A surface that mixes arginines and lysines with exposed hydrophobic side chains poses a double problem: a binder has to cover the oily patches without stripping water from charges that it leaves unpaired. The target here, a DNA-binding MarR family transcriptional regulator from Roseobacteraceae, presents such a surface.

The target sequence is: MTAAKDRVRLWLRLLKVVRGIEHQLRDNLRRDYNTTLPRFDVMSALSRHPEGLKMSQLSGVLRVSNGNVTGIADRLSDEGFVERIAVPGDRRATRLRLTREGEAEFARQALSHEKWVDLMLTDVTPEDARAMAARLQAFADAADRADMEMNKKEPENAQ

The starting minibinder, a helical chain of 91 residues, is: MTEEELDRYFEEFEEAFASGKLDEVWDRDDGIQDLADLALSAVIDQWEKGEPIDEEFFQRYIDRLEKYSGGEYAKEAIAFLRFVAELLKSQ

Backbone model:
């Protein structure tokens, strides 16, 4: 019984910290860049893939659950930050990639993002940050393994 | 997270909604999620201080969120907030 309560307490504190950091990032992005966290996340994902991503790949890479990745991409394209490119050999596929202007804009936002996160976590020493990050990675790896082992697809029930 | 701070963020969102500029300055579902998370933080703060969960304070913000719920994910965020508040009452 005590172990279960301790794990719930840990979960709630992790939840508060993560959601609090995300909130502050949203507020800072609105204030300083007139942009949103989902738009930042799209640009961040595309910055890691200069060859471009298909819409399905972009949706899969983003950890943020948002309702309209296509709409976000369209707005970024209208602003000149994202472009669609054709996939050679597949006329039905397009990829999304940052424009030169998008790369420059993301570089500015990414630098600010790093500074904001650093400030929010300034009381955590680099040693503690590394140790905590390693522990959290181990939790994530264990959760992924357990999910794969427990979760044989349930028989589909018609709805 | 204080009531005054939470009211300020809600007012900012509600103004964007009323002016028709919501998707220019917020992502709608992301904004509803964010406001739900701020209310969640206030509930967790009460719990950490050992204070009783202020049901009236909490319900006021759920009622505001429900007016602007735009999608199934936003409804899930509100449901999660209710779940956590109920869980914390049992401590």
């Amino acid at each position: 019984m005590t172990a279960a309560k301790d794990r719930v307490r840990l979960w709630l504190r992790l939840l508060k910290v993560v959601r609090g950091i995300e909130h502050q990032l949203r507020d800072n992005l609105r204030r300083d860049y007139n942009t949103t966290l989902p738009r930042f996340d799209v640009m961040s994902a595309l910055s890691r893939h200069p060859e471009g991503l298909k819409m399905s790949q972009l949706s899969g890479v983003l950890r943020v659950s948002n309702g309209n990745v296509t709409g976000i991409a369209d707005r970024l394209s209208d602003e000149g930050f994202v472009e669609r490119i054709a996939v050679p050999g597949d006329r039905r596929a397009t990829r999304l990639r940052l424009t030169r202007e998008g790369e420059a804009e993301f570089a500015r936002q990414a630098l600010s993002h790093e500074k904001w996160v650093d400030l929010m976590l300034t009381d955590v020493t680099p040693e503690d940050a590394r140790a905590m990050a390693a522990r959290l990675q181990a939790f994530a790896d264990a959760a992924d393994r357990a999910d794969m082992e427990m979760n044989k697809k349930e028989p589909e029930n018609a709805q | 997270m204080t009531e005054e701070e939470l009211d300020r963020y809600f007012e900012e969102f509600e103004e964007a909604f009323a002016s028709g500029k919501l998707d220019e300055v917020w992502d709608r579902d992301d904004g509803i999620q964010d406001l739900a998370d701020l209310a969640l933080s206030a509930v967790i703060d009460q719990w950490e201080k050992g204070e009783p969960i202020d049901e009236e304070f909490f319900q006021r913000y759920i009622d505001r969120l429900e007016k602007y719920s735009g999608g199934e994910y936003a409804k899930e965020a509100i449901a999660f907030l209710r779940f956590v508040a109920e869980l914390l009452k049992s401590q």

All structures and binding changes described here are computational predictions, not experimental observations. Each design makes one substitution in the template, meaning the best binder so far.

The first design makes D30L in binder helix 3, where Asp30 forms a salt bridge with target Arg26 and rests against target Pro38. The predicted outcome is a large loss of binding. Leucine keeps the proline contact but cannot pair with arginine, which is the likely cost. The template is unchanged.

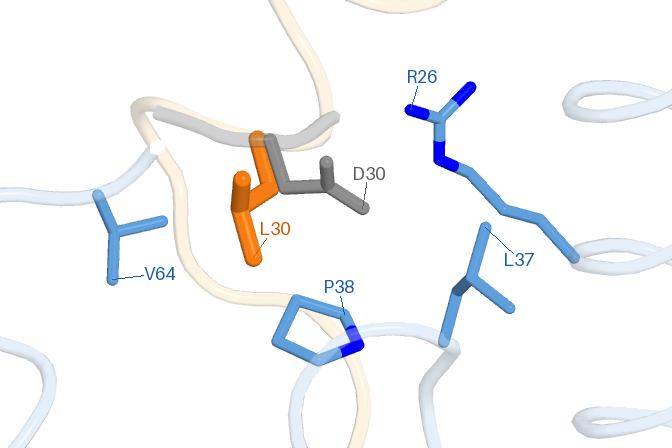
D30L is shown with the old side chain in gray, the new one in orange, and target Arg26, Leu37, Pro38 and Val64 in blue. These views use one predicted model apiece and draw its polar contacts as dashes; the text follows the consensus of the predictions, so the two can differ.

Y9L replaces a tyrosine in binder helix 1 that lies against target His23 and hydrogen-bonds to it. The binder is now predicted to bind far less readily. No reliable arrangement of the complex emerges, so it is only an inference that the ring, its hydroxyl or both are missed. Tyr9 stays.

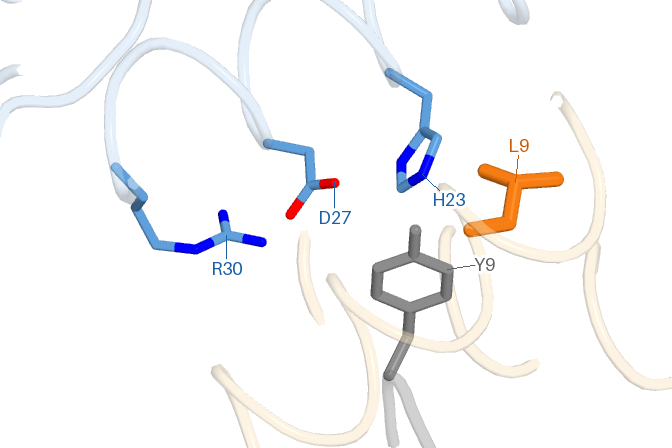
Y9L is overlaid on the earlier design's pose, near target His23, Asp27 and Arg30.

L38Y alters another neighbor of target His23, the binder's Leu38 in helix 3. Predicted binding goes down sharply. The new tyrosine hydrogen-bonds to the histidine, but binder Tyr9 loses its contacts there, and binder Trp26 leaves target Arg30. The larger ring probably wins its bond by displacing existing partners, and it is not kept.

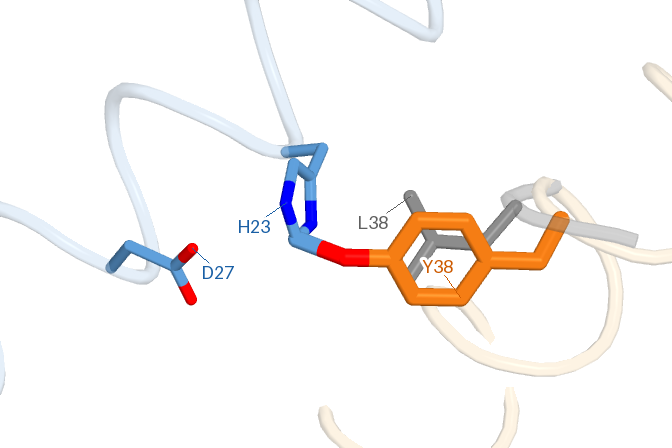
L38Y is shown with target His23 and Asp27.

D30Y puts an aromatic ring in place of the binder aspartate that meets target Arg26 and Pro38. The computed call is strongly unfavorable. The binder cannot be placed with confidence, so its new contacts are unknown, though the missing negative charge is again a plausible cause. The starting sequence remains the template.

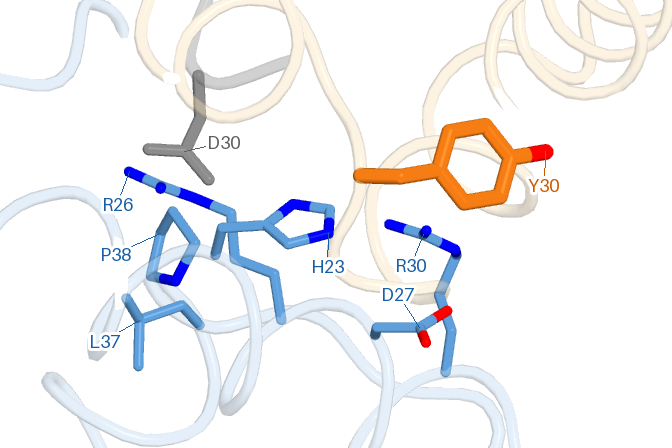
D30Y is overlaid on the earlier design's pose, among target residues including Arg26, Leu37 and Pro38.

Y73D changes a tyrosine in binder helix 5 that only grazes target Ser65. The substitution is predicted to make the binder bind better. Asp73 sits against target Val64 and hydrogen-bonds to the backbone of target Ser65 and the side chains of Ser65 and Asn68. A compact carboxylate can accept several hydrogen bonds at once, which seems to suit this junction of loop and helix. This design becomes the template.

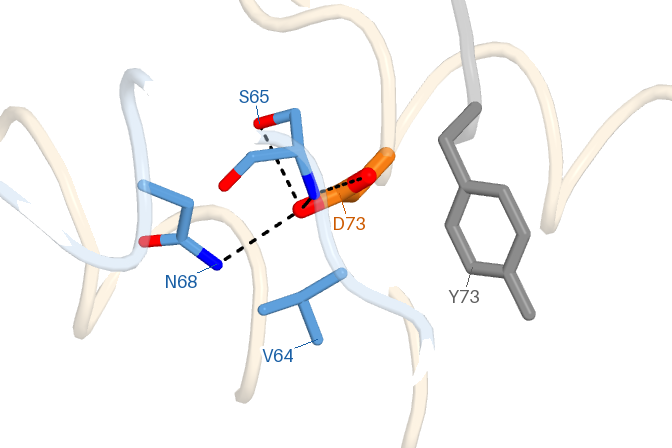
Y73D is shown with target Val64, Ser65 and Asn68.

D37E lengthens an acid in binder helix 3 that bridges target Arg19 and Arg26 while lying close to the like charge of target Glu22. With this substitution, binding is expected to be severely compromised. The model gives no dependable pose. Since the charge is conserved, the difficulty may be reach: an extra methylene could misplace the carboxylate among these charged neighbors. Asp37 is retained.

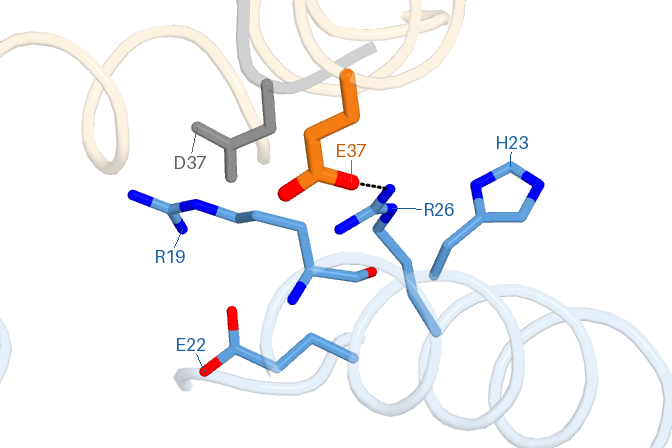
D37E is shown with target Arg19, Glu22, His23 and Arg26.

Further along helix 3, I44S replaces an isoleucine that nestles against target Leu12 and Lys16. The modelled outcome is a loss of binding. Serine hardly reaches Leu12, and new contacts from binder Asp27 to target Thr36 and Pro38 do not make up the difference. The small polar side chain probably leaves nonpolar surface uncovered, and the template keeps Ile44.

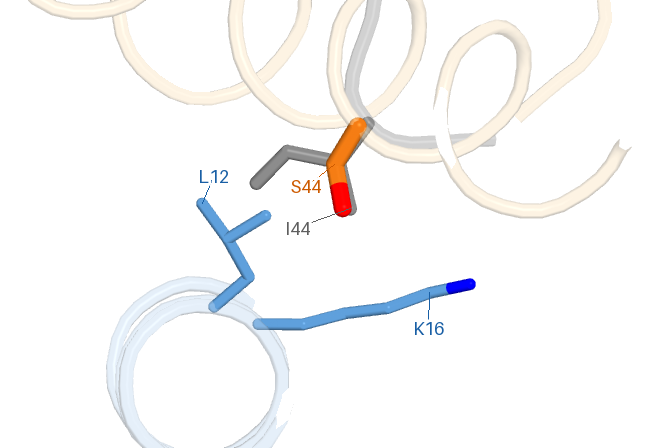
I44S is shown with target Leu12 and Lys16.

D27S changes a binder loop aspartate that just brushes target Thr36. In the prediction, the binder now binds less readily. Serine makes the same faint contact, so the contacts do not explain the loss. Asp27 stays.

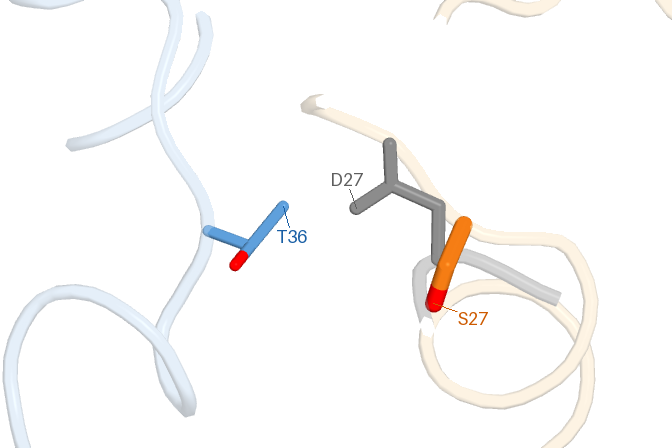
D27S is shown with target Thr36.

L40F enlarges a leucine in binder helix 3 that, in this template, makes only marginal contact with target Arg19. Computed binding stays about where it was. Phenylalanine spreads across target Leu12, Leu15, Lys16 and Arg19, and other contacts appear at target Thr36 and Arg39, but binder Leu87 parts from target Trp11. The gains and the loss may cancel, and the substitution is not carried forward.

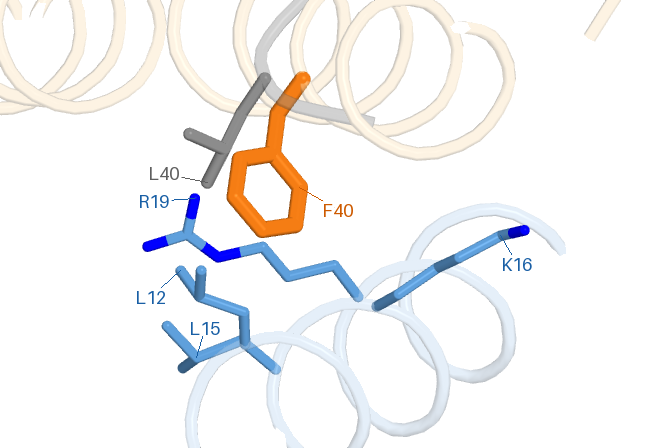
L40F is shown with target Leu12, Leu15, Lys16 and Arg19.

W26Y exchanges one aromatic residue for another in a binder loop, where Trp26 now lies against target Thr36, Arg39, Ile72 and Arg75. The call on predicted binding is favorable. Tyr26 leans on target Arg30 instead, and neighboring binder Asp27 gains a salt bridge with target Arg39. The smaller ring may let the loop settle where that charge pair can form. The template now carries W26Y/Y73D.

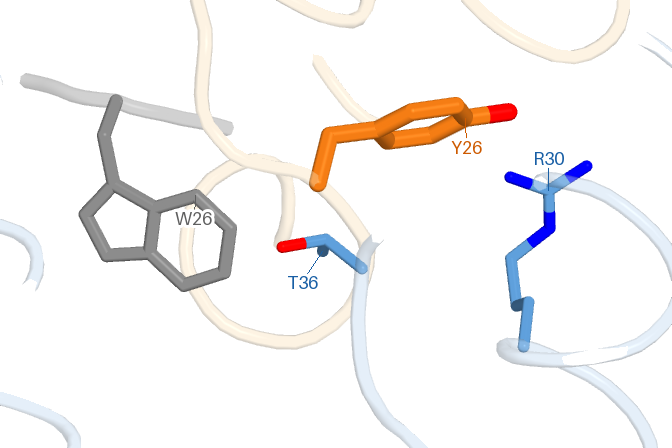
W26Y is shown near target Arg30 and Thr36, with the old binder overlaid on the new pose.

D30I places a branched hydrophobic residue where binder Asp30 still touches target Pro38 and pairs with target Arg26. It makes the modelled binder bind much worse. Isoleucine contacts target Thr36 and Pro38, but the salt bridge is gone and binder Asp34 no longer rests against target His23. Nonpolar contact appears to be a poor exchange for the charge pair, and the template stands.

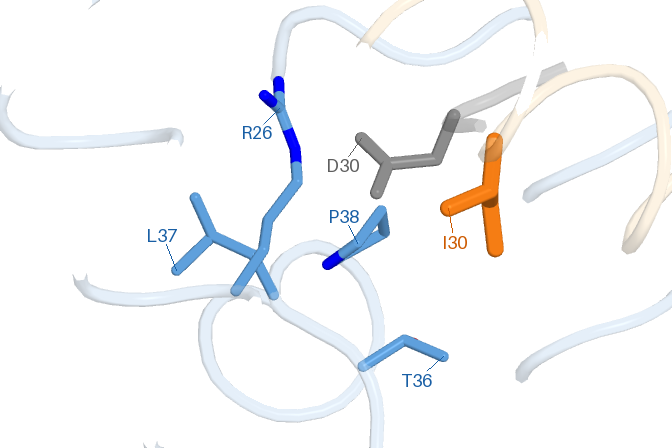
D30I is shown with target Arg26, Thr36, Leu37 and Pro38.

S41D adds an acid to binder helix 3, where Ser41 lightly touches target Lys16. Binding is expected to be essentially untouched. Asp41 does form a salt bridge with the lysine, but binder Asp45 already supplies one, and a second may barely repay the cost of shedding water. Ser41 remains.

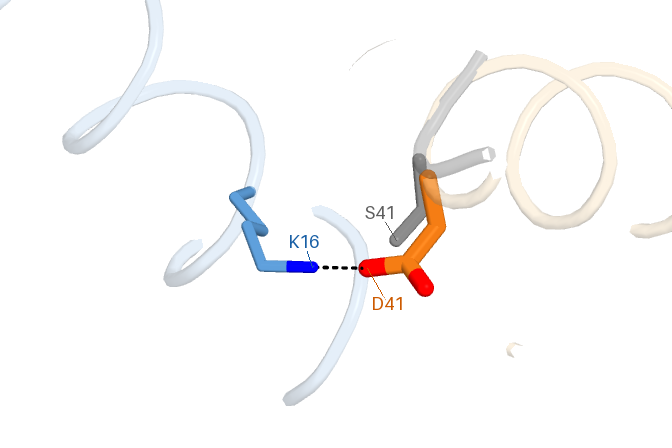
S41D is shown with target Lys16.

D73E extends the binder aspartate that engages target Val64, Ser65 and Asn68. The predicted outcome is no real change in binding. Glutamate keeps the same hydrogen-bond partners, suggesting that this site can accommodate a carboxylate on either length of side chain. The template keeps Asp73.

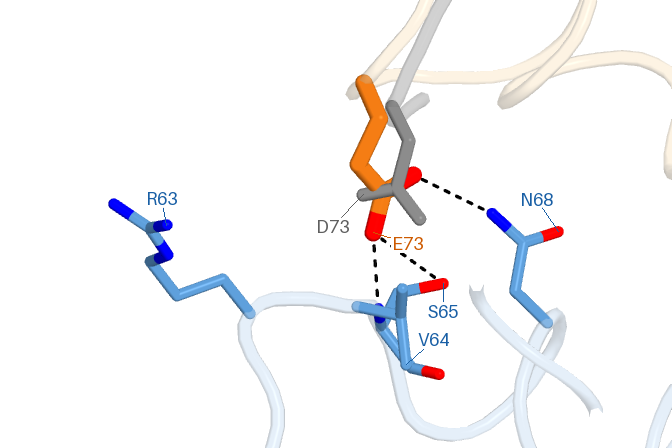
D73E is shown with target Arg63, Val64, Ser65 and Asn68.

V84M lengthens a valine in binder helix 5 that scarcely reaches target Trp11 and Leu12. The binder is predicted to bind much as before. Methionine settles against Trp11 while binder Leu87 loses that contact, so one hydrophobic partner may simply replace another. Val84 stays.

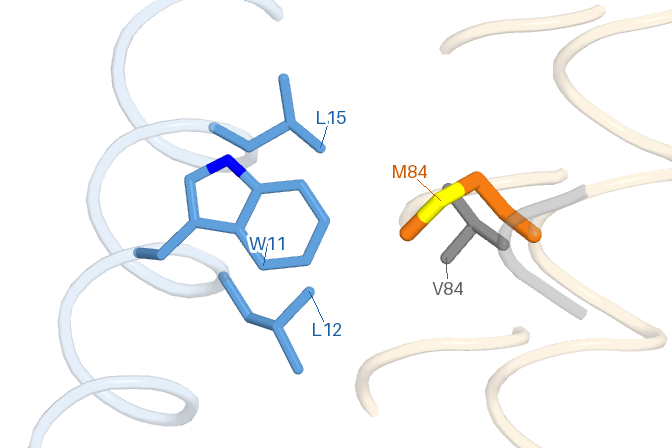
V84M is shown with target Trp11, Leu12 and Leu15.

D45E extends the acid in binder helix 3 that pairs with target Lys16. Modelled binding stays put. Glutamate preserves the salt bridge and adds some packing against the lysine, whose flexible side chain can probably adjust to either acid. The substitution is not adopted.

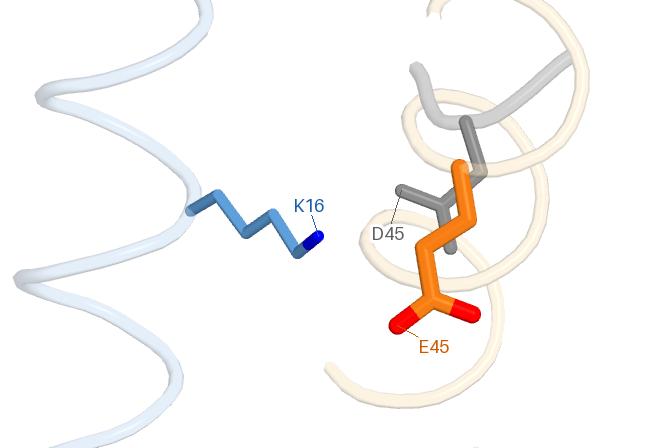
D45E is shown with target Lys16.

D30L is now made in the W26Y/Y73D template, replacing the binder aspartate that contacts target Arg26 and Pro38. The computed call is strongly unfavorable. Leucine touches target Thr36 and Pro38 but gives up the Arg26 salt bridge. Binder Asp27 also loses its pairing with target Arg39, and binder Asp34 its contacts with target His23, which suggests that Asp30 helps hold its neighbors in place. The template is unchanged.

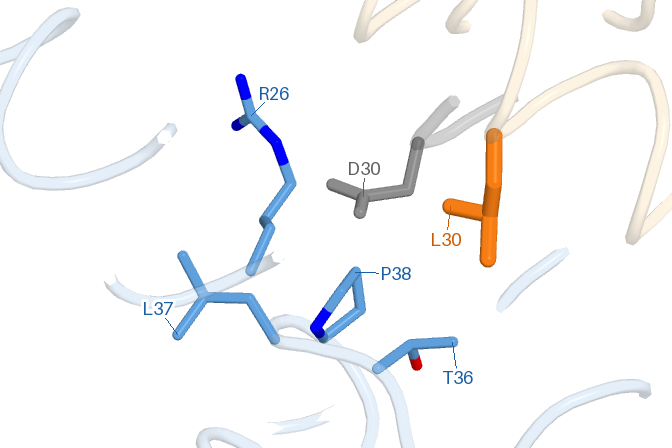
D30L is shown with target Arg26, Thr36, Leu37 and Pro38.

The best design overall is W26Y/Y73D, which has a confidently modelled interface and is predicted to bind far better than the starting binder.

Its sequence is: MTEEELDRYFEEFEEAFASGKLDEVYDRDDGIQDLADLALSAVIDQWEKGEPIDEEFFQRYIDRLEKYSGGEDAKEAIAFLRFVAELLKSQ

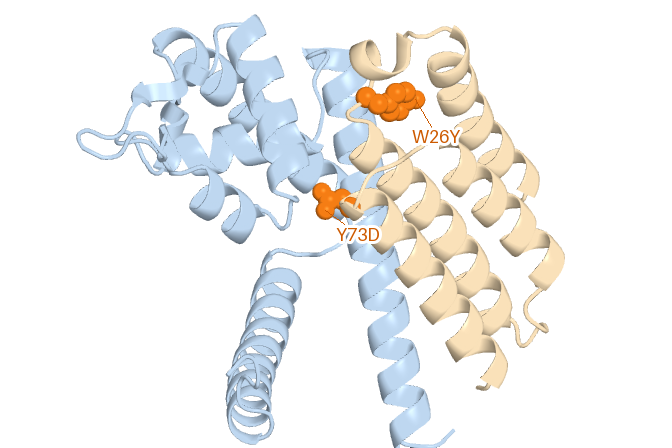
The whole final complex is shown with the target in pale blue, the binder in pale orange and the W26Y/Y73D side chains as orange spheres.

For this target, the predictions favor a binder whose helix 3 lays acids along the basic surface: Asp30 and Asp34 at target Arg26, Asp37 between target Arg19 and Arg26, Asp45 at target Lys16 and Glu48 at target Arg13. They also favor a carboxylate at binder position 73 facing target Ser65 and Asn68, tyrosine over tryptophan at 26 with Asp27 beside it, and binder Tyr9 and Leu38 around target His23. Binder Ile44, Trp47, Phe80, Leu87 and Leu88 cover the hydrophobic patch of target Trp11, Leu12 and Leu15, although only Ile44 among these is tested by substitution.

Either acid appears to serve at binder positions 45 and 73, while extra contacts at 40, 41 or 84 bring no clear predicted gain. The predictions argue against replacing Asp30 with a hydrophobic or aromatic residue, lengthening Asp37, trading Tyr9 for leucine, crowding position 38 with tyrosine, or reducing Asp27 or Ile44 to serine.